# Mutating an antibody Fv against a bacterial DUF2442 domain-containing protein

Target, a DUF2442 domain-containing protein: MSKTAYRIAAVAALPGSRLRVEYVGGNLIEVDLSELIAGSRAMSHLADAEQFAAVRVGDYGWTVVWDDDAEMSSDRLMEMALEQRGRTDALEFRRWQERNHLSLNAAAEAIGLTRRTVSQYRTGVRPVPRTVALACKGWEAERDHAPV

Starting Fv: VH: DVQLQESGPSLVKPSQTLSLTCSVTGDSITNNDWSWIRKFPGNRLEYMGYVDDEGDTDYNPSLKSRISITRDTSKNQYYLDLNSVTTEDTATYYCANGQLEYWGQGTLVTVSA VL: DIVLTQSPATLSVTPGNSVSLSCRASQSIIFNLHWYQQKSHESPRLLIKFADIRLSGIPSRFSGSGSGTDFTLSINSVETEDFGMYFCQQSDEYPYTFGGGTKLEIK

Predicted starting complex, target first:
């Protein structure tokens, strides 16, 4: 998996408990954390704007961190951004790959794509076509009915 | 201080392959994505494609059958090959990082018989 | 491909006056819009990334605004070194595309 697509280069706190996250590969997302903060005892202190603004890049770009008790992974932030933008196409593709334990290469091979295309679908950079979504379902159906 | 510099011929004949080198200093090319962009006469800019930190490429569909971007990590260089050029490929060619923040100085390549 | 339309094509200004340059996208690109300056015989210089983030070393008289489809680069009190070409570029969707440019020239 390309580290530039998932490694965080910079993070900024925005008003309303939002983050702006820039990835090394040039992708930028905006994610609203207000519901997470409201619903999490571990992160509830981040409702205070001064504490929220202390966010920094951690773990060599694989997390954002506020303090010892509050951090979030790069992949979780990307997933939340996709959810908040209504990108169910990308989310379903990610879940198909993850529940079947497929690497980028294995997912590409399974449904006749390149590794780069799989990465673009997972990050939401490229819309997932209906045909690809059906190919993912068909792949599972064939696996479940294959003779042993 | 990341710096990029293009090198290669300034004149290429039609039907030949245009080949350029980008030399990168100040960081390893394995730490970023690296792009080629060209500027035509008349100030039109075209993004050509990139090679990523793992050596994978993605190309502008308008160039897909003619373009190749490769790299040599031991020399900290990456390359552009553009096949079957015509006079319409006359442009100033730039190398840049993936975010298009650091640019080379550019090299004018003229395609002429 | 996402088309970026810049206007005006040419903007003549007396130093000391302020100007605004427009970039319009053919579809929403959220905030994935970047502004470059290019002077004669130089490479493009990134001024503003992601609509409104000014890069380090760029004078504060440059600012960016907008989201979605309509974006503006503002130059407060234009200086003589500001004359040249200005391009917008989108990074929302591959392939990346550039606007046609605005030439900022001395009146």
């Amino acid at each position: 998996m390309s580290k530039t697509a998932y490694r965080i280069a910079a993070v900024a706190a925005l008003p309303g408990s939002r983050l702006r996250v820039e990835y090394v590969g040039g992708n930028l997302i905006e994610v609203d954390l207000s519901e997470l903060i409201a619903g999490s005892r571990a992160m509830s202190h981040l409702a205070d704007a001064e504490q929220f603004a202390a966010v920094r890049v951690g773990d060599y770009g694989w997390t954002v961190v506020w303090d010892d008790d509050a951090e979030m992974s790069s992949d979780r932030l990307m997933e939340m951004a996709l959810e908040q933008r209504g990108r169910t196409d990308a989310l379903e593709f990610r879940r198909w790959q993850e529940r079947n334990h497929l690497s980028l290469n294995a997912a590409a091979e399974a449904i006749g794509l390149t590794r780069r295309t799989v990465s673009q679908y997972r990050t939401g950079v490229r819309p997932v076509p209906r045909t690809v979504a059906l190919a993912c379902k068909g792949w599972e159906a064939e696996r479940d009915h294959a003779p042993v | 201080d990341v710096q990029l510099q293009e090198s290669g011929p300034s004149l290429v004949k039609p039907s030949q392959t245009l080949s350029l080198t980008c030399s990168v200093t100040g960081d390893s090319i394995t730490n970023n994505d690296w792009s080629w962009i060209r500027k035509f006469p008349g100030n039109r800019l075209e993004y050509m494609g990139y090679v990523d930190d793992e050596g994978d490429t993605d190309y502008n569909p308008s160039l897909k059958s003619r373009i190749s971007i490769t790299r040599d990590t031991s020399k900290n260089q990456y390359y552009l090959d553009l096949n079957s050029v015509t006079t319409e490929d006359t442009a100033t060619y730039y190398c840049a990082n993936g975010q298009l923040e650091y640019w080379g100085q550019g090299t004018l390549v003229t395609v002429s018989a | 491909d996402i088309v970026l339309t810049q206007s005006p094509a040419t903007l003549s200004v007396t130093p000391g006056n302020s100007v605004s340059l427009s970039c319009r996208a053919s579809q929403s690109i959220i905030f994935n819009l970047h502004w470059y300056q290019q002077k004669s015989h130089e490479s493009p210089r990134l001024l503003i990334k992601f609509a409104d983030i000014r890069l380090s070393g760029i004078p504060s008289r440059f600012s960016g605004s907008g989201s979605g489809t309509d974006f503006t680069l503002s130059i407060n009190s234009v200086e003589t070194e500001d004359f040249g070409m200005y391009f917008c570029q989108q990074s929302d969707e591959y392939p990346y595309t550039f606007g046609g440019g605005t030439k900022l020239e001395i009146k």

The site combines the target's N-terminus, the strands and turn from R20 to E30, helical R85, and an arginine-rich stretch from R115 to P127. HC and LC denote the antibody's heavy and light chains, numbered sequentially along each.

All structures and binding effects here are computed rather than measured. Each mutant is compared with the parent sequence, the best design up to that point.

## 1. HC D33A

HC D33, in CDR-H1, hydrogen-bonds to target T4 and rests against it. Where does the alanine mutant stand in predicted binding?

Behind the parent sequence. The model cannot place it reliably on the target. Alanine has no polar side chain, so the lost bond to the threonine probably matters.

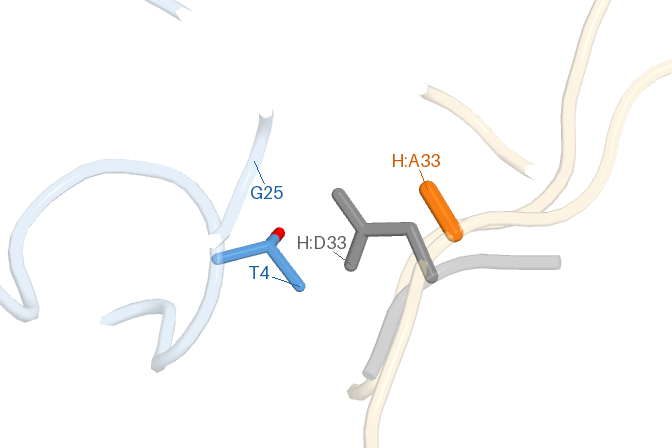
HC D33A near target T4 and G25, with the old side chain gray, the new one orange and target residues blue. The close-ups each come from a single predicted structure, whose polar contacts are dashed; some don't hold up in repeat predictions, and the text doesn't count them.

## 2. HC D52Q

HC D52, in CDR-H2, forms a salt bridge with target R116. Is glutamine here a keep, a cut or a matter of indifference?

Cut, since predicted binding worsens sharply and no dependable pose emerges. Glutamine is polar but neutral and longer, which suggests that R116 needs a compact, negative partner.

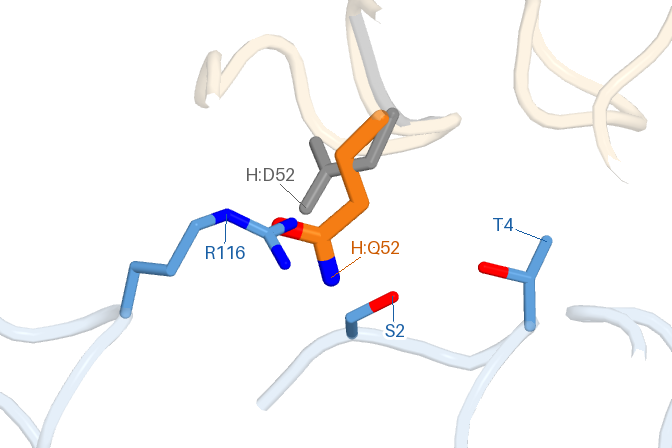
HC D52Q, overlaid on the parent's pose, with target S2, T4 and R116.

## 3. LC F50P

LC F50, in CDR-L2, lies against target E22 and L28. What is the expected effect of proline?

Essentially none, and the parent stays. Proline still meets L28 and trades E22 for R20, while new contacts appear elsewhere with target M1, V125 and P127. An aromatic ring seems dispensable here.

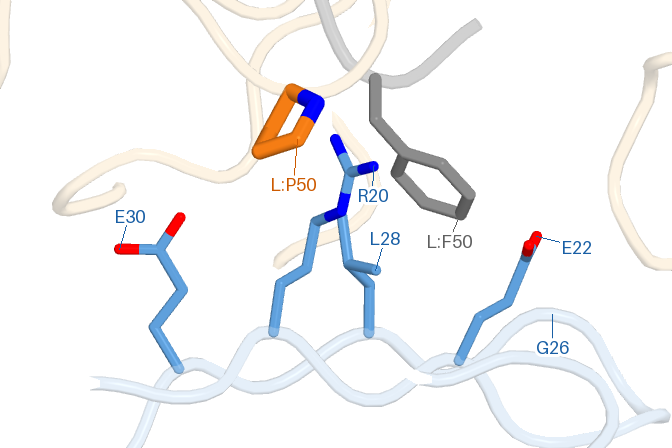
LC F50P with target R20, E22, G26, L28 and E30.

## 4. LC E93Y

LC E93, in CDR-L3, has no lasting contact with the target. How does a tyrosine mutant compare?

It is predicted to trail the parent, and its placement is uncertain. The contacts do not explain this, though an acid may suit the nearby target arginines better than a bulky ring.

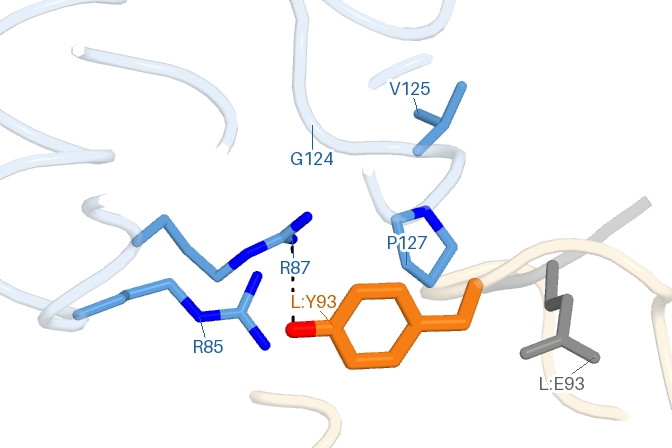
LC E93Y with target R85, R87, G124, V125 and P127.

## 5. HC D56R

HC D56, in CDR-H2, makes a salt bridge with target R115. What is the call on arginine?

Cut: modelled binding falls steeply, with no trustworthy pose. Reversing the charge probably turns attraction into repulsion beside target R115 and R116.

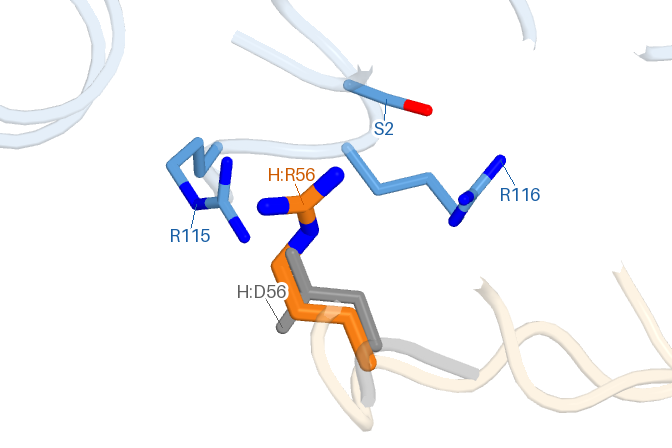
HC D56R, superimposed on the parent's pose, with target S2, R115 and R116.

## 6. HC D58R

HC D58, also in CDR-H2, sits against target R116 and hydrogen-bonds to Q120. What should arginine do to binding?

It is expected to diminish binding greatly, and the model settles on no clear arrangement. The likely cause is an acid replaced by a long, positive side chain near target R116 and R126.

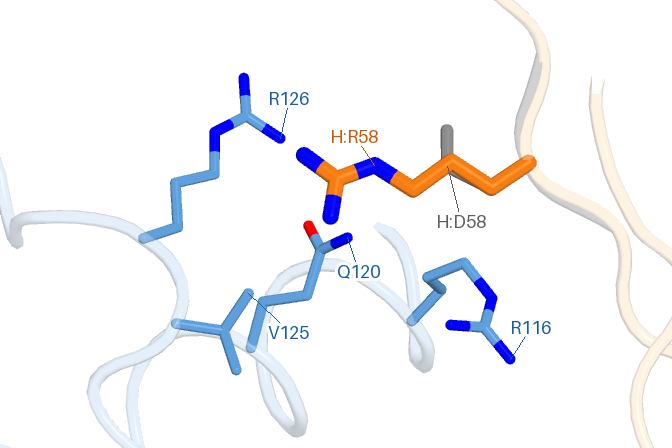
HC D58R, laid onto the parent's pose, with target R116, Q120, V125 and R126.

## 7. LC F31G

LC F31, in CDR-L1, covers target L28, I29 and E30. Where does glycine leave the design?

Far ahead in predicted binding, so this mutant becomes the parent. Glycine only grazes L28. HC E54 gains a hydrogen bond to the target's M1 backbone, and HC D56 and D58 settle against R116 and Q120. HC D53 loses some contact with target K3 and T4, and LC K49 loses its salt bridge to E22.

Removing the ring may let the whole Fv seat more comfortably, or glycine's flexibility may help the loop.

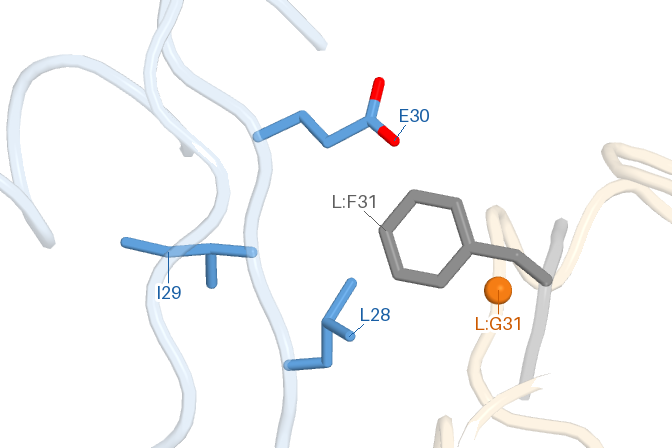
LC F31G with target L28, I29 and E30.

## 8. HC D58Y

In the current parent, HC D58 contacts and hydrogen-bonds to target Q120 and forms a salt bridge with R126. Should a tyrosine be kept?

No, predicted binding worsens. Tyrosine merely leans on R126, and the pose shifts, gaining contacts with target T114 and N27 but separating HC D33 from T4 and HC Y50 from R116. Together with D58R, this suggests that the position needs a small acid.

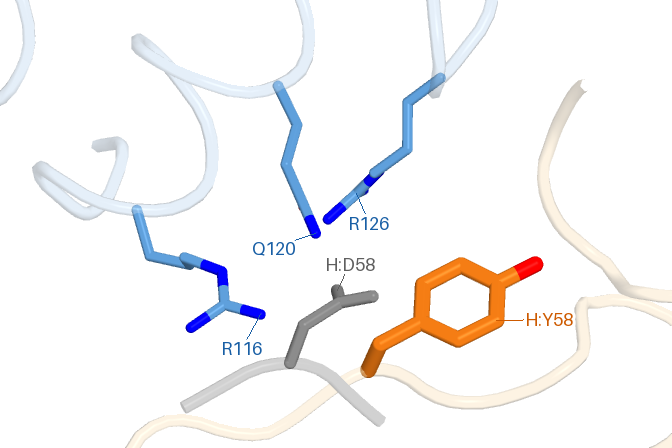
HC D58Y with target R116, Q120 and R126.

## 9. LC S28P

LC S28, in CDR-L1, hydrogen-bonds through its backbone to target R85. What effect is expected from proline?

Enhanced binding is predicted, and the mutation is carried forward. Proline only brushes R85, and HC D58 loses its packing against target Q120, so the contacts do not account for the gain. Stiffening of the loop is no more than a possibility.

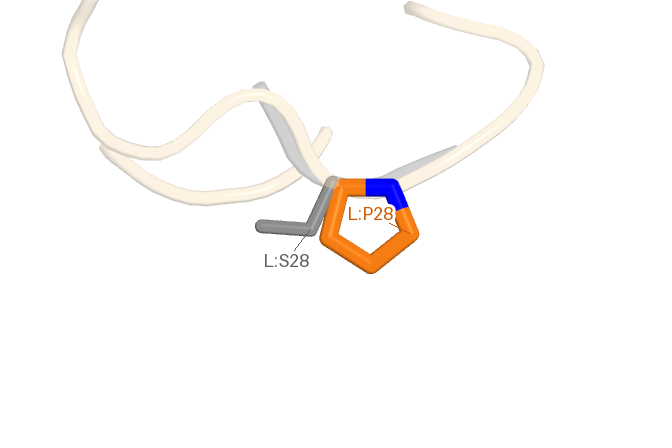
Close-up of LC S28P, with no target residue near enough to draw.

## 10. LC I30V

LC I30, in CDR-L1, nestles against target E30 and R85. How does valine measure up?

Level with the parent in predicted binding, so isoleucine stays. Valine keeps the same partners, suggesting that either branched hydrophobic side chain will serve.

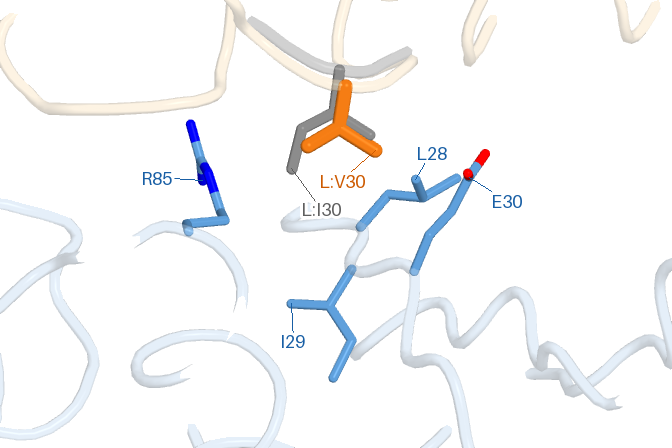
LC I30V with target L28, I29, E30 and R85.

## 11. HC Y50S

HC Y50, in CDR-H2, lies along target R116 and hydrogen-bonds to Q120. Keep serine, cut it, or neither?

Keep; modelled binding improves, giving a new parent. Serine hydrogen-bonds to R116, as does its backbone. HC D56 adds a backbone bond to that arginine, HC D58 closes against it, and HC E54 bonds to the target's S2 backbone. The smaller side chain plausibly makes room for R116 among polar partners.

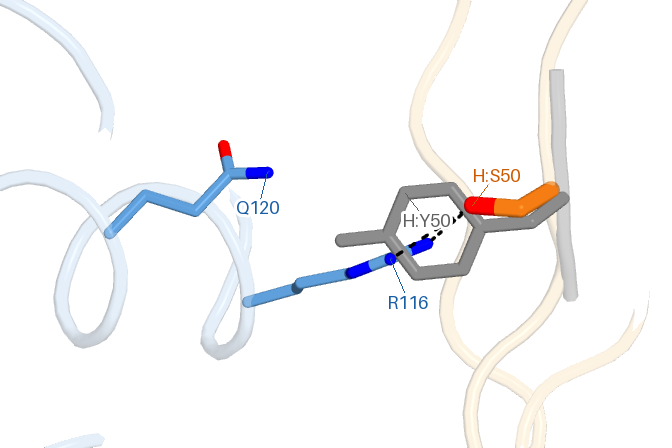
HC Y50S with target R116 and Q120.

## 12. LC P28K

In this parent, the backbone of LC P28 hydrogen-bonds to target R85. What would lysine be expected to change?

Predicted binding hardly moves, and proline is retained. The bond to R85 survives, and LC E93 picks up contact with target V125. A backbone interaction presumably leaves the side chain free to vary.

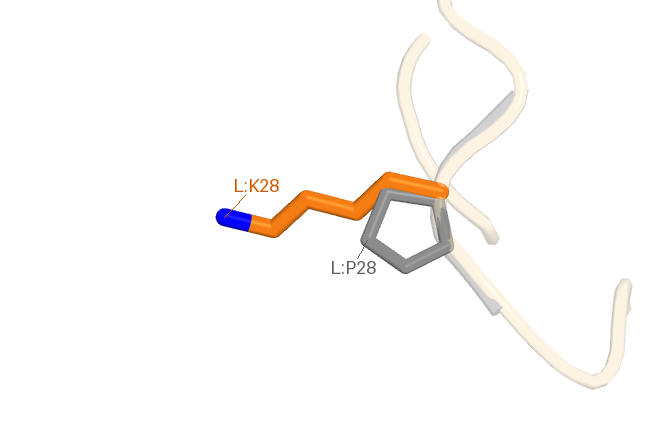
Close-up of LC P28K, with no target residue within drawing range.

## 13. LC Y94L

LC Y94, in CDR-L3, hydrogen-bonds to target R116 and both rests on V125 and pairs with its backbone. Where does leucine stand?

Behind the parent, by prediction. Leucine preserves the backbone pairing and touches target Q120, but loses the R116 bond and the packing on V125. Tyrosine's ring and hydroxyl apparently do work that leucine cannot.

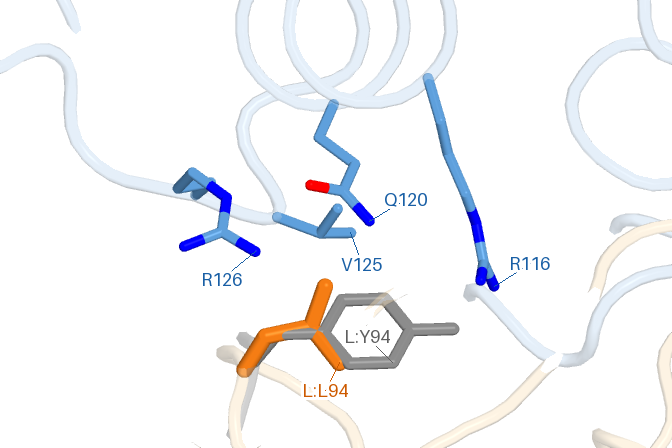
LC Y94L with target R116, Q120, V125 and R126.

## 14. LC P28S

LC P28 still reaches target R85 through its backbone. What is the call on restoring serine?

Indifferent: computed binding is flat, and the parent is unchanged. Serine makes the same backbone bond. Proline's earlier advantage does not recur now that HC S50 is present, so it may depend on context or be less firm than it looked.

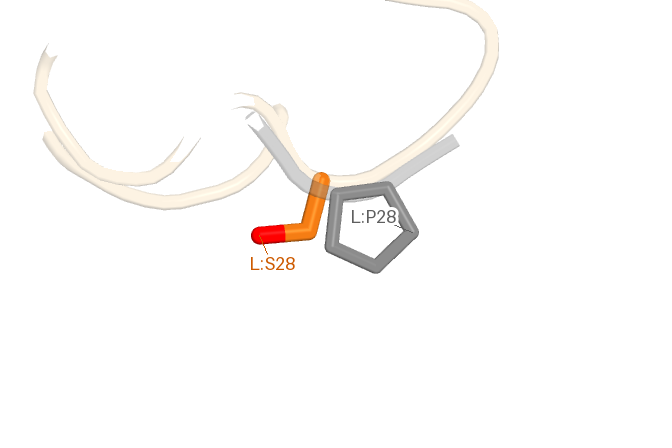
Close-up of LC P28S, with no target residue close enough to show.

## 15. LC I29Q

LC I29, in CDR-L1, makes only glancing contact with target R85. What is the expected effect of glutamine?

Weaker predicted binding, so it is dropped. Glutamine finds no stable target partner. LC P28 loses its bond to R85 and LC I30 leaves target E30, although LC K49 and Y94 gain contacts with E22 and Q120. Isoleucine probably supports the loop from within, holding its neighbours in place.

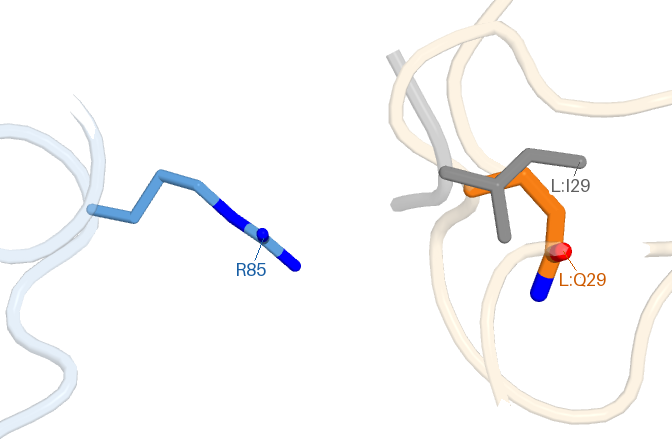
LC I29Q with target R85.

## Which design comes out best?

The Fv carrying LC F31G, LC S28P and HC Y50S has a confidently modelled interface and is predicted to bind far better than the starting design.

Final sequence: VH: DVQLQESGPSLVKPSQTLSLTCSVTGDSITNNDWSWIRKFPGNRLEYMGSVDDEGDTDYNPSLKSRISITRDTSKNQYYLDLNSVTTEDTATYYCANGQLEYWGQGTLVTVSA VL: DIVLTQSPATLSVTPGNSVSLSCRASQPIIGNLHWYQQKSHESPRLLIKFADIRLSGIPSRFSGSGSGTDFTLSINSVETEDFGMYFCQQSDEYPYTFGGGTKLEIK

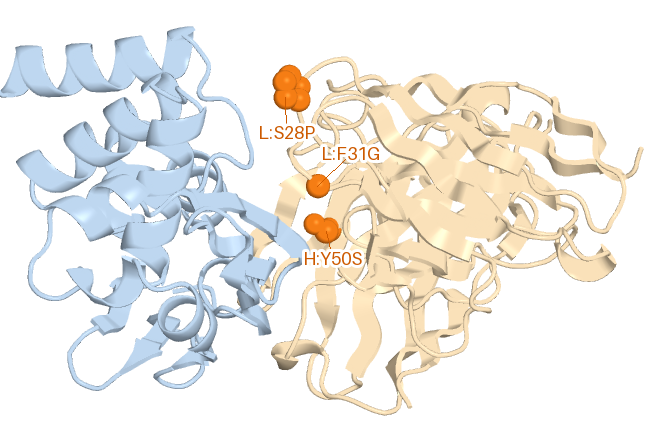
The final complex, with the target pale blue, the binder pale orange and side chains that differ from the start as orange spheres.

## What does this target want from a binder?

The predictions favor acids at HC 52, 56 and 58, facing target R115, R116 and R126. Around R116 they also prefer a small serine at HC 50 and tyrosine at LC 94. At the target's N-terminus they favor aspartate at HC 33 for T4. HC D53 and E54 also bond to that end, though neither is tested by mutation.

Against target L28 to E30, the model prefers glycine to phenylalanine at LC 31, alongside isoleucine at LC 29 and either isoleucine or valine at LC 30. LC 28 and LC 50 tolerate the alternatives tried.

The predictions argue against neutralizing or reversing the CDR-H2 acids tested, replacing LC E93 with tyrosine, or making LC 29 polar. They also caution against bulk for its own sake: at LC 31 and HC 50, smaller residues outperform aromatic rings that already touch the target.